Researcher: How does a nanobody grip a patch of hydrophobic side chains and histidines on β-strands, bordered by charged loops? That is the problem posed by this EfeO-type cupredoxin-like domain-containing protein from Burkholderiaceae.

Target: MERSTSIEAGHPLRRSRAPAWIAIAATLLLVYGVARHVSRASPAPPARQQFTVYVDRARAPWERPVIAIREGVPVHIDVHAKEAGVLMAHEIPGAFAACASGSVQSLDIVPVGITGRFSLHFHSRTGDPIEVAVIEIYPGP

Starting nanobody: QLQLVESGGGLVQAGGSMRLSCAASRNIGDDYVGWHRQAPGKQRELVAKIIGDQTGYADSVKGRFTISRDNTKNTVYLQMNSLKVEDTAVYYCAAFDFDELELYWGQGTQVTVSS

The two are predicted to dock like this:
């Protein structure tokens, strides 16, 4: 019995086509948004800035990312920690988290009234502190 | 369980000095202790930390604030000099216990700097 209703939605081809129809959906959202905004659209609100940071002593120091963000724009940083410790950037509100070994911790910050270059660093029980990223905060619009 | 009690806050004139204390209910050794502050309408921010013999400061307080630890008293201090109105906040200490993997906070002490 050919029960195609037995879940046509499970076709593997749908997943292999994800890049194509994701691009189409993104294009349609753009056209849809443009049809709404083109006449006298204000610039879209800044997208939430998202970053991934790894606390891993095996990584070379030159592999540390530079996280470029705009003041006043919400930022989400996922921190993947291989060891327990405390992650911090001085002076940046909300840039502080305690991490368990093997955990993923989230930092959610809105850097208002702050510009400059800041070290995001990690302290563990043993070993030297690690600079896991450099945060550069640029003036907002 | 670890209890942290801040003390030493109060009212001070701009340009003045004040020392905050964070007394721990047990020995915390060389584990992390940080001083954080929260001004009205703002998020809590880290202003000074000590772990082992390493200290660090926010740029806004460098040269004016000094963190120190006296392990014979289980106490961490924050010496605040050349105080500014912008330093007005509730100051909290935090300690991270590396054996329990737990972060502890005090209840805070108010610092008010008047012009």
């Amino acid at each position: 019995m050919e029960r195609s209703t037995s879940i046509e939605a499970g076709h593997p081809l749908r997943r292999s086509r994800a890049p194509a129809w994701i691009a189409i959906a993104a294009t349609l959202l753009l056209v849809y948004g443009v049809a709404r905004h083109v006449s006298r659209a204000s610039p879209a609100p800044p997208a939430r800035q998202q970053f991934t940071v790894y606390v891993d002593r095996a990584r070379a120091p030159w592999e540390r990312p530079v996280i470029a963000i705009r003041e006043g724009v919400p930022v989400h940083i996922d921190v993947h920690a291989k060891e327990a410790g405390v992650l911090m950037a001085h002076e940046i509100p909300g840039a502080f988290a305690a991490c368990a070994s093997g955990s993923v911790q989230s930092l959610d910050i809105v850097p208002v009234g702050i510009t400059g270059r800041f070290s995001l660093h990690f302290h563990s029980r043993t070993g030297d502190p690690i600079e896991v990223a450099v945060i550069e905060i640029y003036p907002g619009p | 369980q670890l209890q942290l009690v801040e003390s030493g806050g109060g009212l001070v004139q701009a340009g003045g000095s004040m020392r905050l204390s964070c007394a721990a209910s047990r020995n915390i050794g060389d584990d992390y202790v940080g001083w954080h502050r929260q001004a009205p309408g703002k998020q809590r921010e880290l202003v000074a930390k000590i772990i082992g013999d390493q200290t660090g400061y926010a740029d806004s307080v460098k040269g004016r604030f000094t963190i120190s630890r006296d392990n014979t008293k289980n106490t961490v201090y924050l010496q605040m000099n050349s105080l500014k109105v912008e330093d007005t906040a509730v100051y909290y200490c935090a300690a991270f216990d590396f054996d329990e993997l737990e972060l502890y906070w005090g209840q805070g002490t108010q610092v008010t700097v008047s012009s």

Modeller: Every structure and outcome here is computed, and none has been tested experimentally. Numbering is sequential along each chain, not an antibody scheme, and residues are the binder's unless called the target's. The baseline is the best design so far.

Researcher: F98 in CDR3 rests against target G85, S124 and R125. Should I expect F98→Y to boost binding?

Modeller: No, expect a steep decline. No reliable complex emerges, perhaps because the added hydroxyl would be buried without a partner.

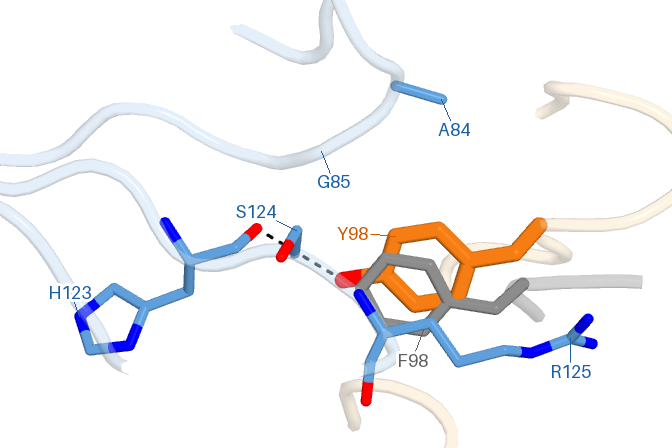
F98→Y near target G85, S124 and R125, with the old side chain gray, the new orange and the target blue. The close-ups each come from a single predicted structure, whose polar contacts are dashed; some don't hold up in repeat predictions, and the text doesn't count them.

Researcher: I51 in CDR2 touches target H123. Give a verdict on I51→G + F98→Y: tighter, looser, or the same?

Modeller: Much looser, by prediction, with no dependable placement. F98→Y does that alone, so glycine's effect is hidden.

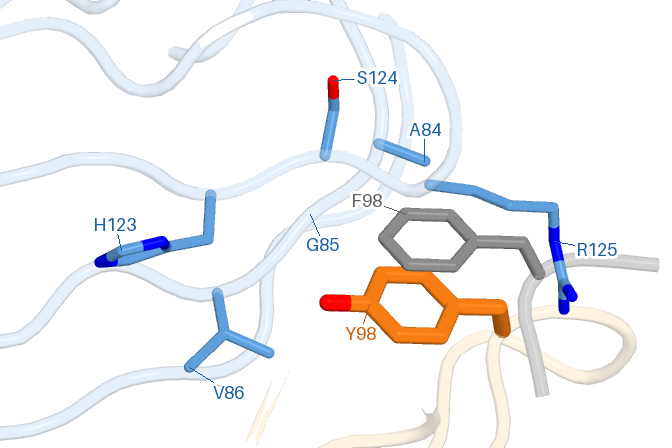
F98→Y, from this pair, beside target G85, S124 and R125.

Researcher: Y32 in CDR1 lies against target V86, M88 and F96. Does Y32→L favour binding or disfavour it?

Modeller: It strongly disfavours predicted binding, leaving the docking uncertain. Leucine is hydrophobic, but probably lacks the reach and flat face needed to cover these strand residues.

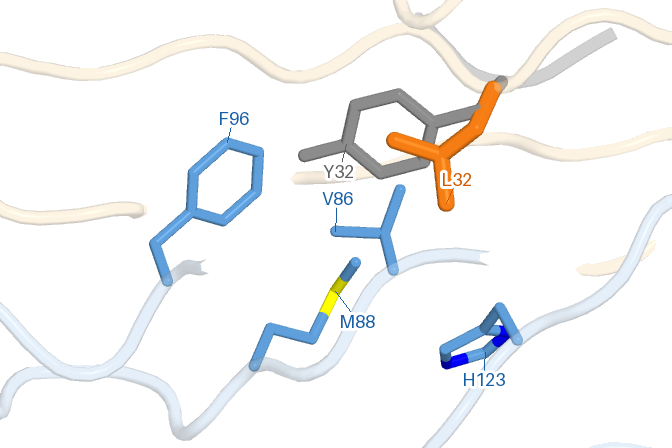
Y32→L among target V86, M88 and F96.

Researcher: G56 and Y57 in CDR2 only graze target H90. Is the binder worse than the baseline after G56→H + Y57→D?

Modeller: Yes, it is predicted to bind far worse, with no convincing pose. Histidine may crowd the site, or the new charge may be unwelcome.

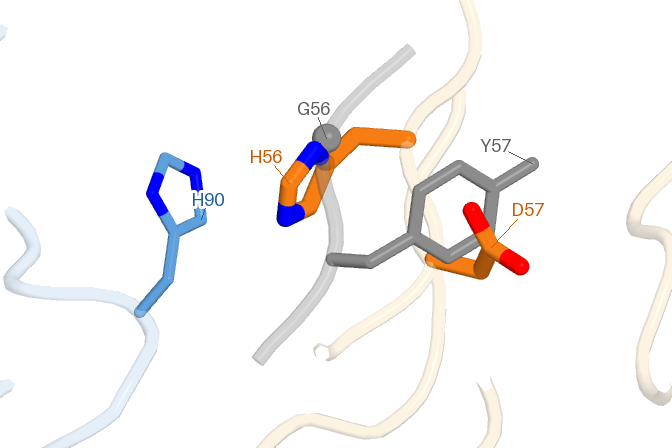
G56→H + Y57→D beside target H90.

Researcher: I was wondering whether Y32→F, at that contact with target V86, M88 and F96, makes a weaker binder.

Modeller: Not weaker; it is predicted to be stronger, and becomes the baseline. Phenylalanine meets the same residues, suggesting that this nonpolar patch suits the ring better without its hydroxyl, which is costly to take out of water.

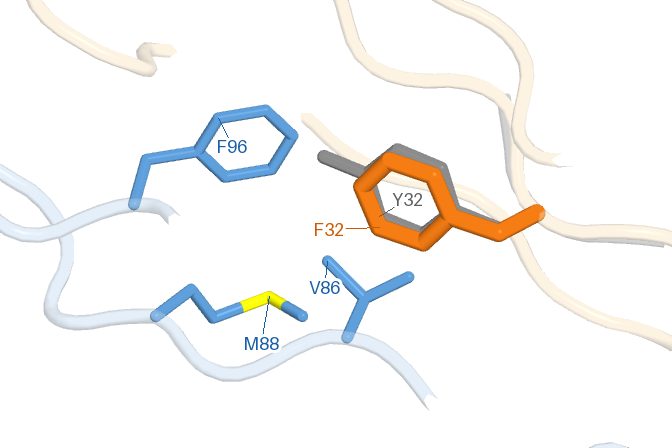
Y32→F against target V86, M88 and F96.

Researcher: In CDR2, Q54 contacts target P129, while Y57 brushes target H90. Rank Q54→F + Y57→Q against the baseline.

Modeller: The candidate is predicted to bind more strongly, and both substitutions carry forward. F54 reaches target H123 as well as P129, while Q57 still hardly meets target H90. Broader ring packing is a plausible reason, though either change could contribute.

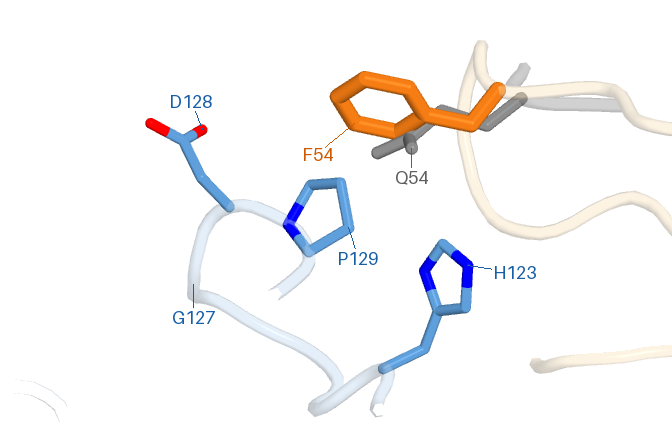
Q54→F near target H123 and P129.

Researcher: Should I expect G56→H + Q57→Y, both at the fringe of target H90, to boost binding?

Modeller: No, expect a large decline and an unresolved complex. Tyrosine is compatible with docking in the starting design, so suspicion falls on replacing glycine, whose small size or backbone freedom may matter.

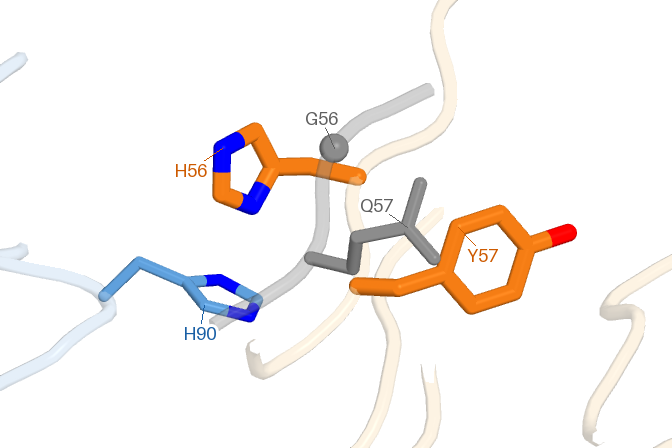
G56→H + Q57→Y next to target H90.

Researcher: G56 skims target H90, and D99 in CDR3 forms a salt bridge with target R125. Your verdict on G56→S + D99→S?

Modeller: Far looser in the prediction, with no trustworthy arrangement. Serine cannot replace the charge pairing, but losing glycine could also be responsible.

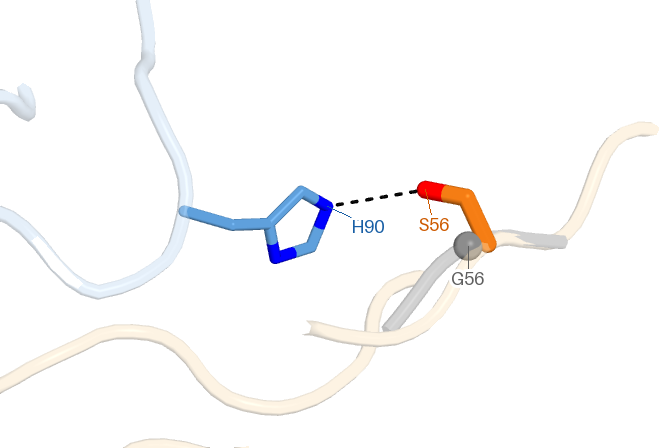
G56→S beside target H90.

Researcher: The binder's F96, in CDR3, covers target G85, V86 and A98. Does G56→K + F96→M, which also changes the glycine near target H90, favour binding or disfavour it?

Modeller: It heavily disfavours modelled binding, and no clear pose remains. Flexible methionine may cover the strands less well than a ring, or lysine may not fit.

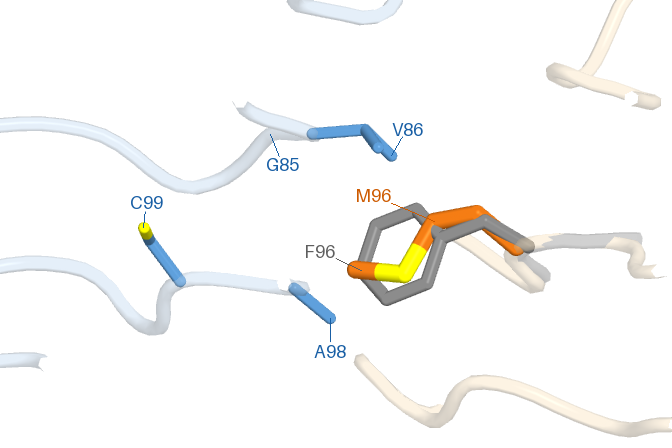
Binder F96→M over target G85, V86 and A98.

Researcher: F54 leans on target H123 and P129, and L103 in CDR3 on target F96 and A98. Is the binder worse after F54→D + L103→S?

Modeller: Yes, it is expected to bind much worse, and cannot be placed reliably. Both substitutions trade hydrophobic surface for small polar groups, probably sacrificing packing.

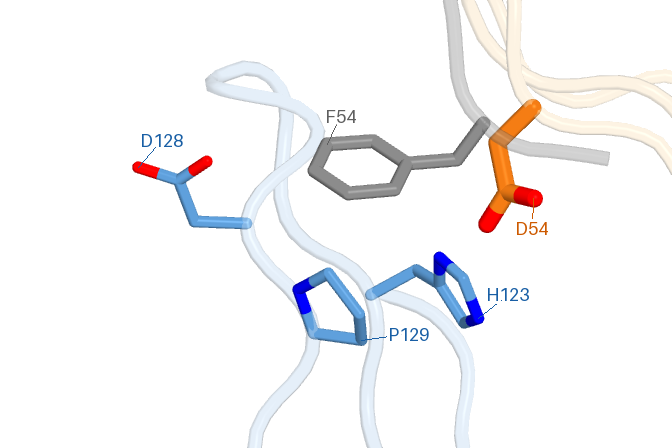
F54→D near target H123, D128 and P129.

Researcher: In the baseline, D31 in CDR1 makes a salt bridge with target R125, and L103 meets target F96 and A98. Might D31→N + L103→I make a weaker binder?

Modeller: Yes, a weaker one by prediction. I103 keeps those partners and L101 gains contact with target A100, but N31 scarcely reaches target R125. The lost charge pair may be the cost, or isoleucine's different branching.

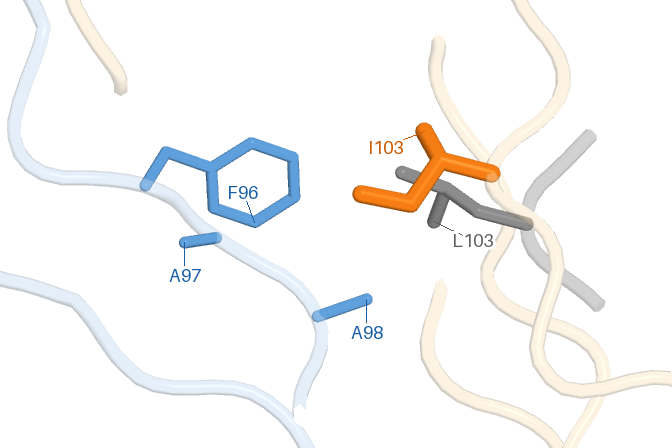
L103→I against target F96, A97 and A98.

Researcher: F32 sits on target V86, M88 and F96, and F98 on target G85, S124 and R125. Rank F32→W + F98→I against the baseline.

Modeller: The baseline is predicted to bind far more strongly. The candidate has no settled pose; tryptophan may be too bulky at 32, or isoleucine a poor stand-in for the ring at 98.

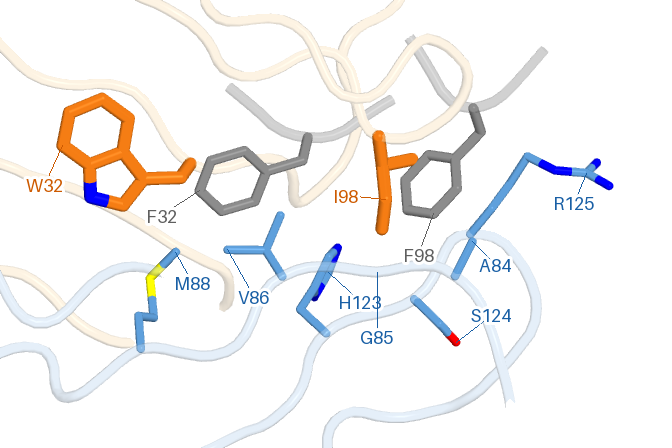
F32→W + F98→I among target G85, V86, M88 and R125.

Researcher: Should I expect a boost from G56→S + F98→E, changing the glycine by target H90 and the ring against target R125?

Modeller: No, expect a sharp decline, with no credible complex. Glutamate could in principle pair with arginine, but losing the ring, the glycine or both apparently outweighs any attraction.

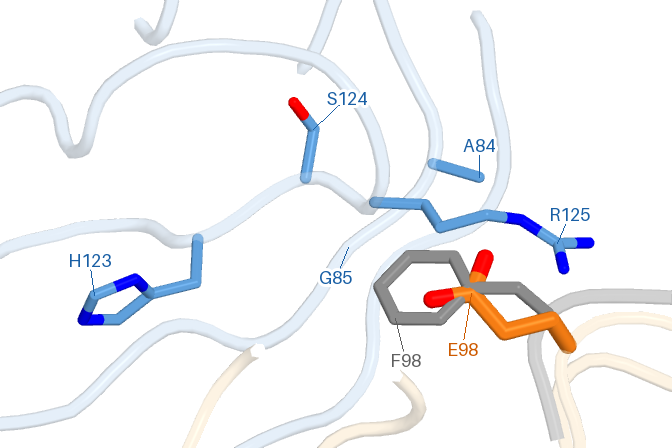
F98→E laid onto the earlier design's pose, near target G85, S124 and R125.

Researcher: F54 spans target H123 and P129. Is F54→P tighter, looser, or the same?

Modeller: Looser, as modelled. Proline makes no lasting target contact, which supports a packing role for the ring, although it also constrains the backbone.

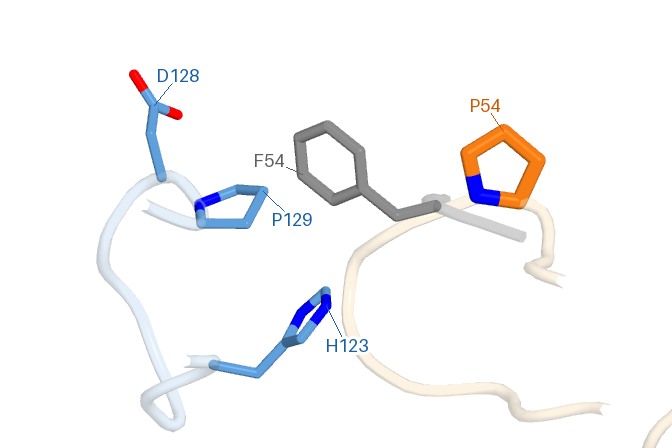
F54→P near target H123 and P129.

Researcher: Take that same ring, and L103 on target F96 and A98. Does F54→R + L103→I favour binding or disfavour it?

Modeller: It disfavours predicted binding. R54 keeps target P129 and forms a salt bridge with target D128, but loses target H123. I103 adds target A97, and L101 target A100. These gains don't explain the decline; lost ring packing or isoleucine's shape might.

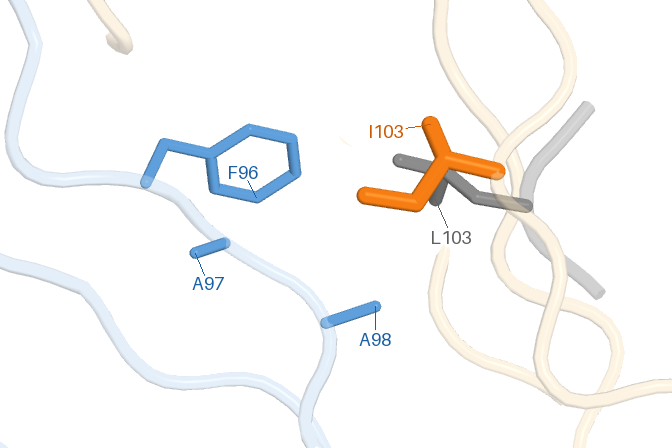
L103→I, from this pair, beside target F96, A97 and A98.

Researcher: With F54 on target H123 and P129, and F98 on target G85, S124 and R125, is the binder worse after F54→Y + F98→W?

Modeller: Yes, it is predicted to bind worse. Both rings keep their partners, while D30 replaces D31 in pairing with target R125. The contacts offer no clear explanation.

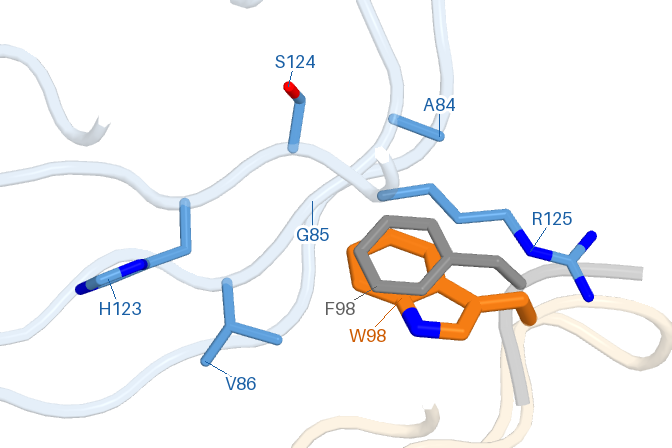
F98→W beside target G85, S124 and R125.

Researcher: I51 touches target H123, whereas D53, also in CDR2, has no stable target contact. Could you tell me whether I51→Q + D53→S weakens binding?

Modeller: It strengthens predicted binding, and both substitutions are kept. Q51 still lies against target H123, and now hydrogen-bonds to it and to the backbone of target S124. S53 remains unengaged. Elsewhere, F32 gains target H123, E45 target E91 and A94 target F96, while D31 loses its salt bridge. Glutamine's hydrogen bonds are the likeliest reason, though its effect is not isolated.

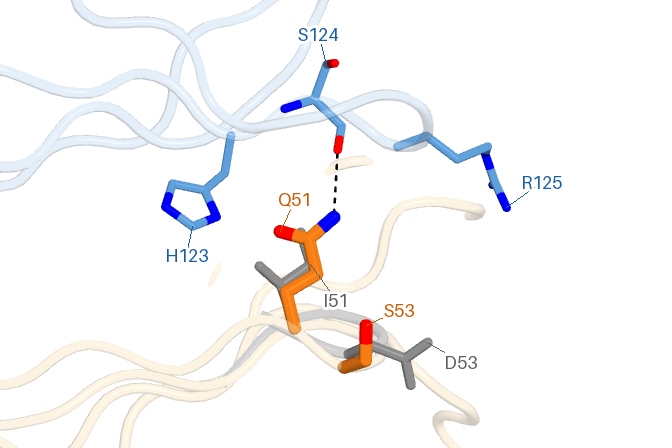
I51→Q + D53→S with target H123, S124 and R125.

Researcher: Which design ranks highest overall?

Modeller: The one carrying Y32→F + I51→Q + D53→S + Q54→F + Y57→Q. It is predicted to bind far better than the start, with a confidently modelled interface.

Its sequence: QLQLVESGGGLVQAGGSMRLSCAASRNIGDDFVGWHRQAPGKQRELVAKIQGSFTGQADSVKGRFTISRDNTKNTVYLQMNSLKVEDTAVYYCAAFDFDELELYWGQGTQVTVSS

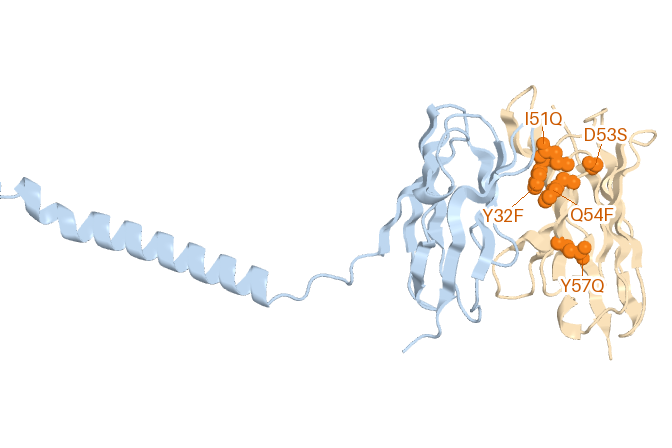
The whole complex, target pale blue and binder pale orange, with side chains that differ from the start as orange spheres.

Researcher: What does this target want from a binder?

Modeller: The predictions favour hydrophobic cover for the strands: F32 on target V86, M88 and F96, supported by the binder's F96, L103 and W105, with L46 on target M88. They also favour phenylalanine at 98, against target G85, S124 and R125, and at 54, against target P129.

Around that core, the preferred design supplies polar partners. K49 and Q51 hydrogen-bond to target H123, D99 pairs with target R125, and D59 and S60 hydrogen-bond with target E91.

The clearest things to avoid are leucine at 32, tyrosine at 98 and proline at 54, each of which lowers predicted binding alone. Keeping G56 and L103 also looks prudent, though that evidence comes only from paired substitutions.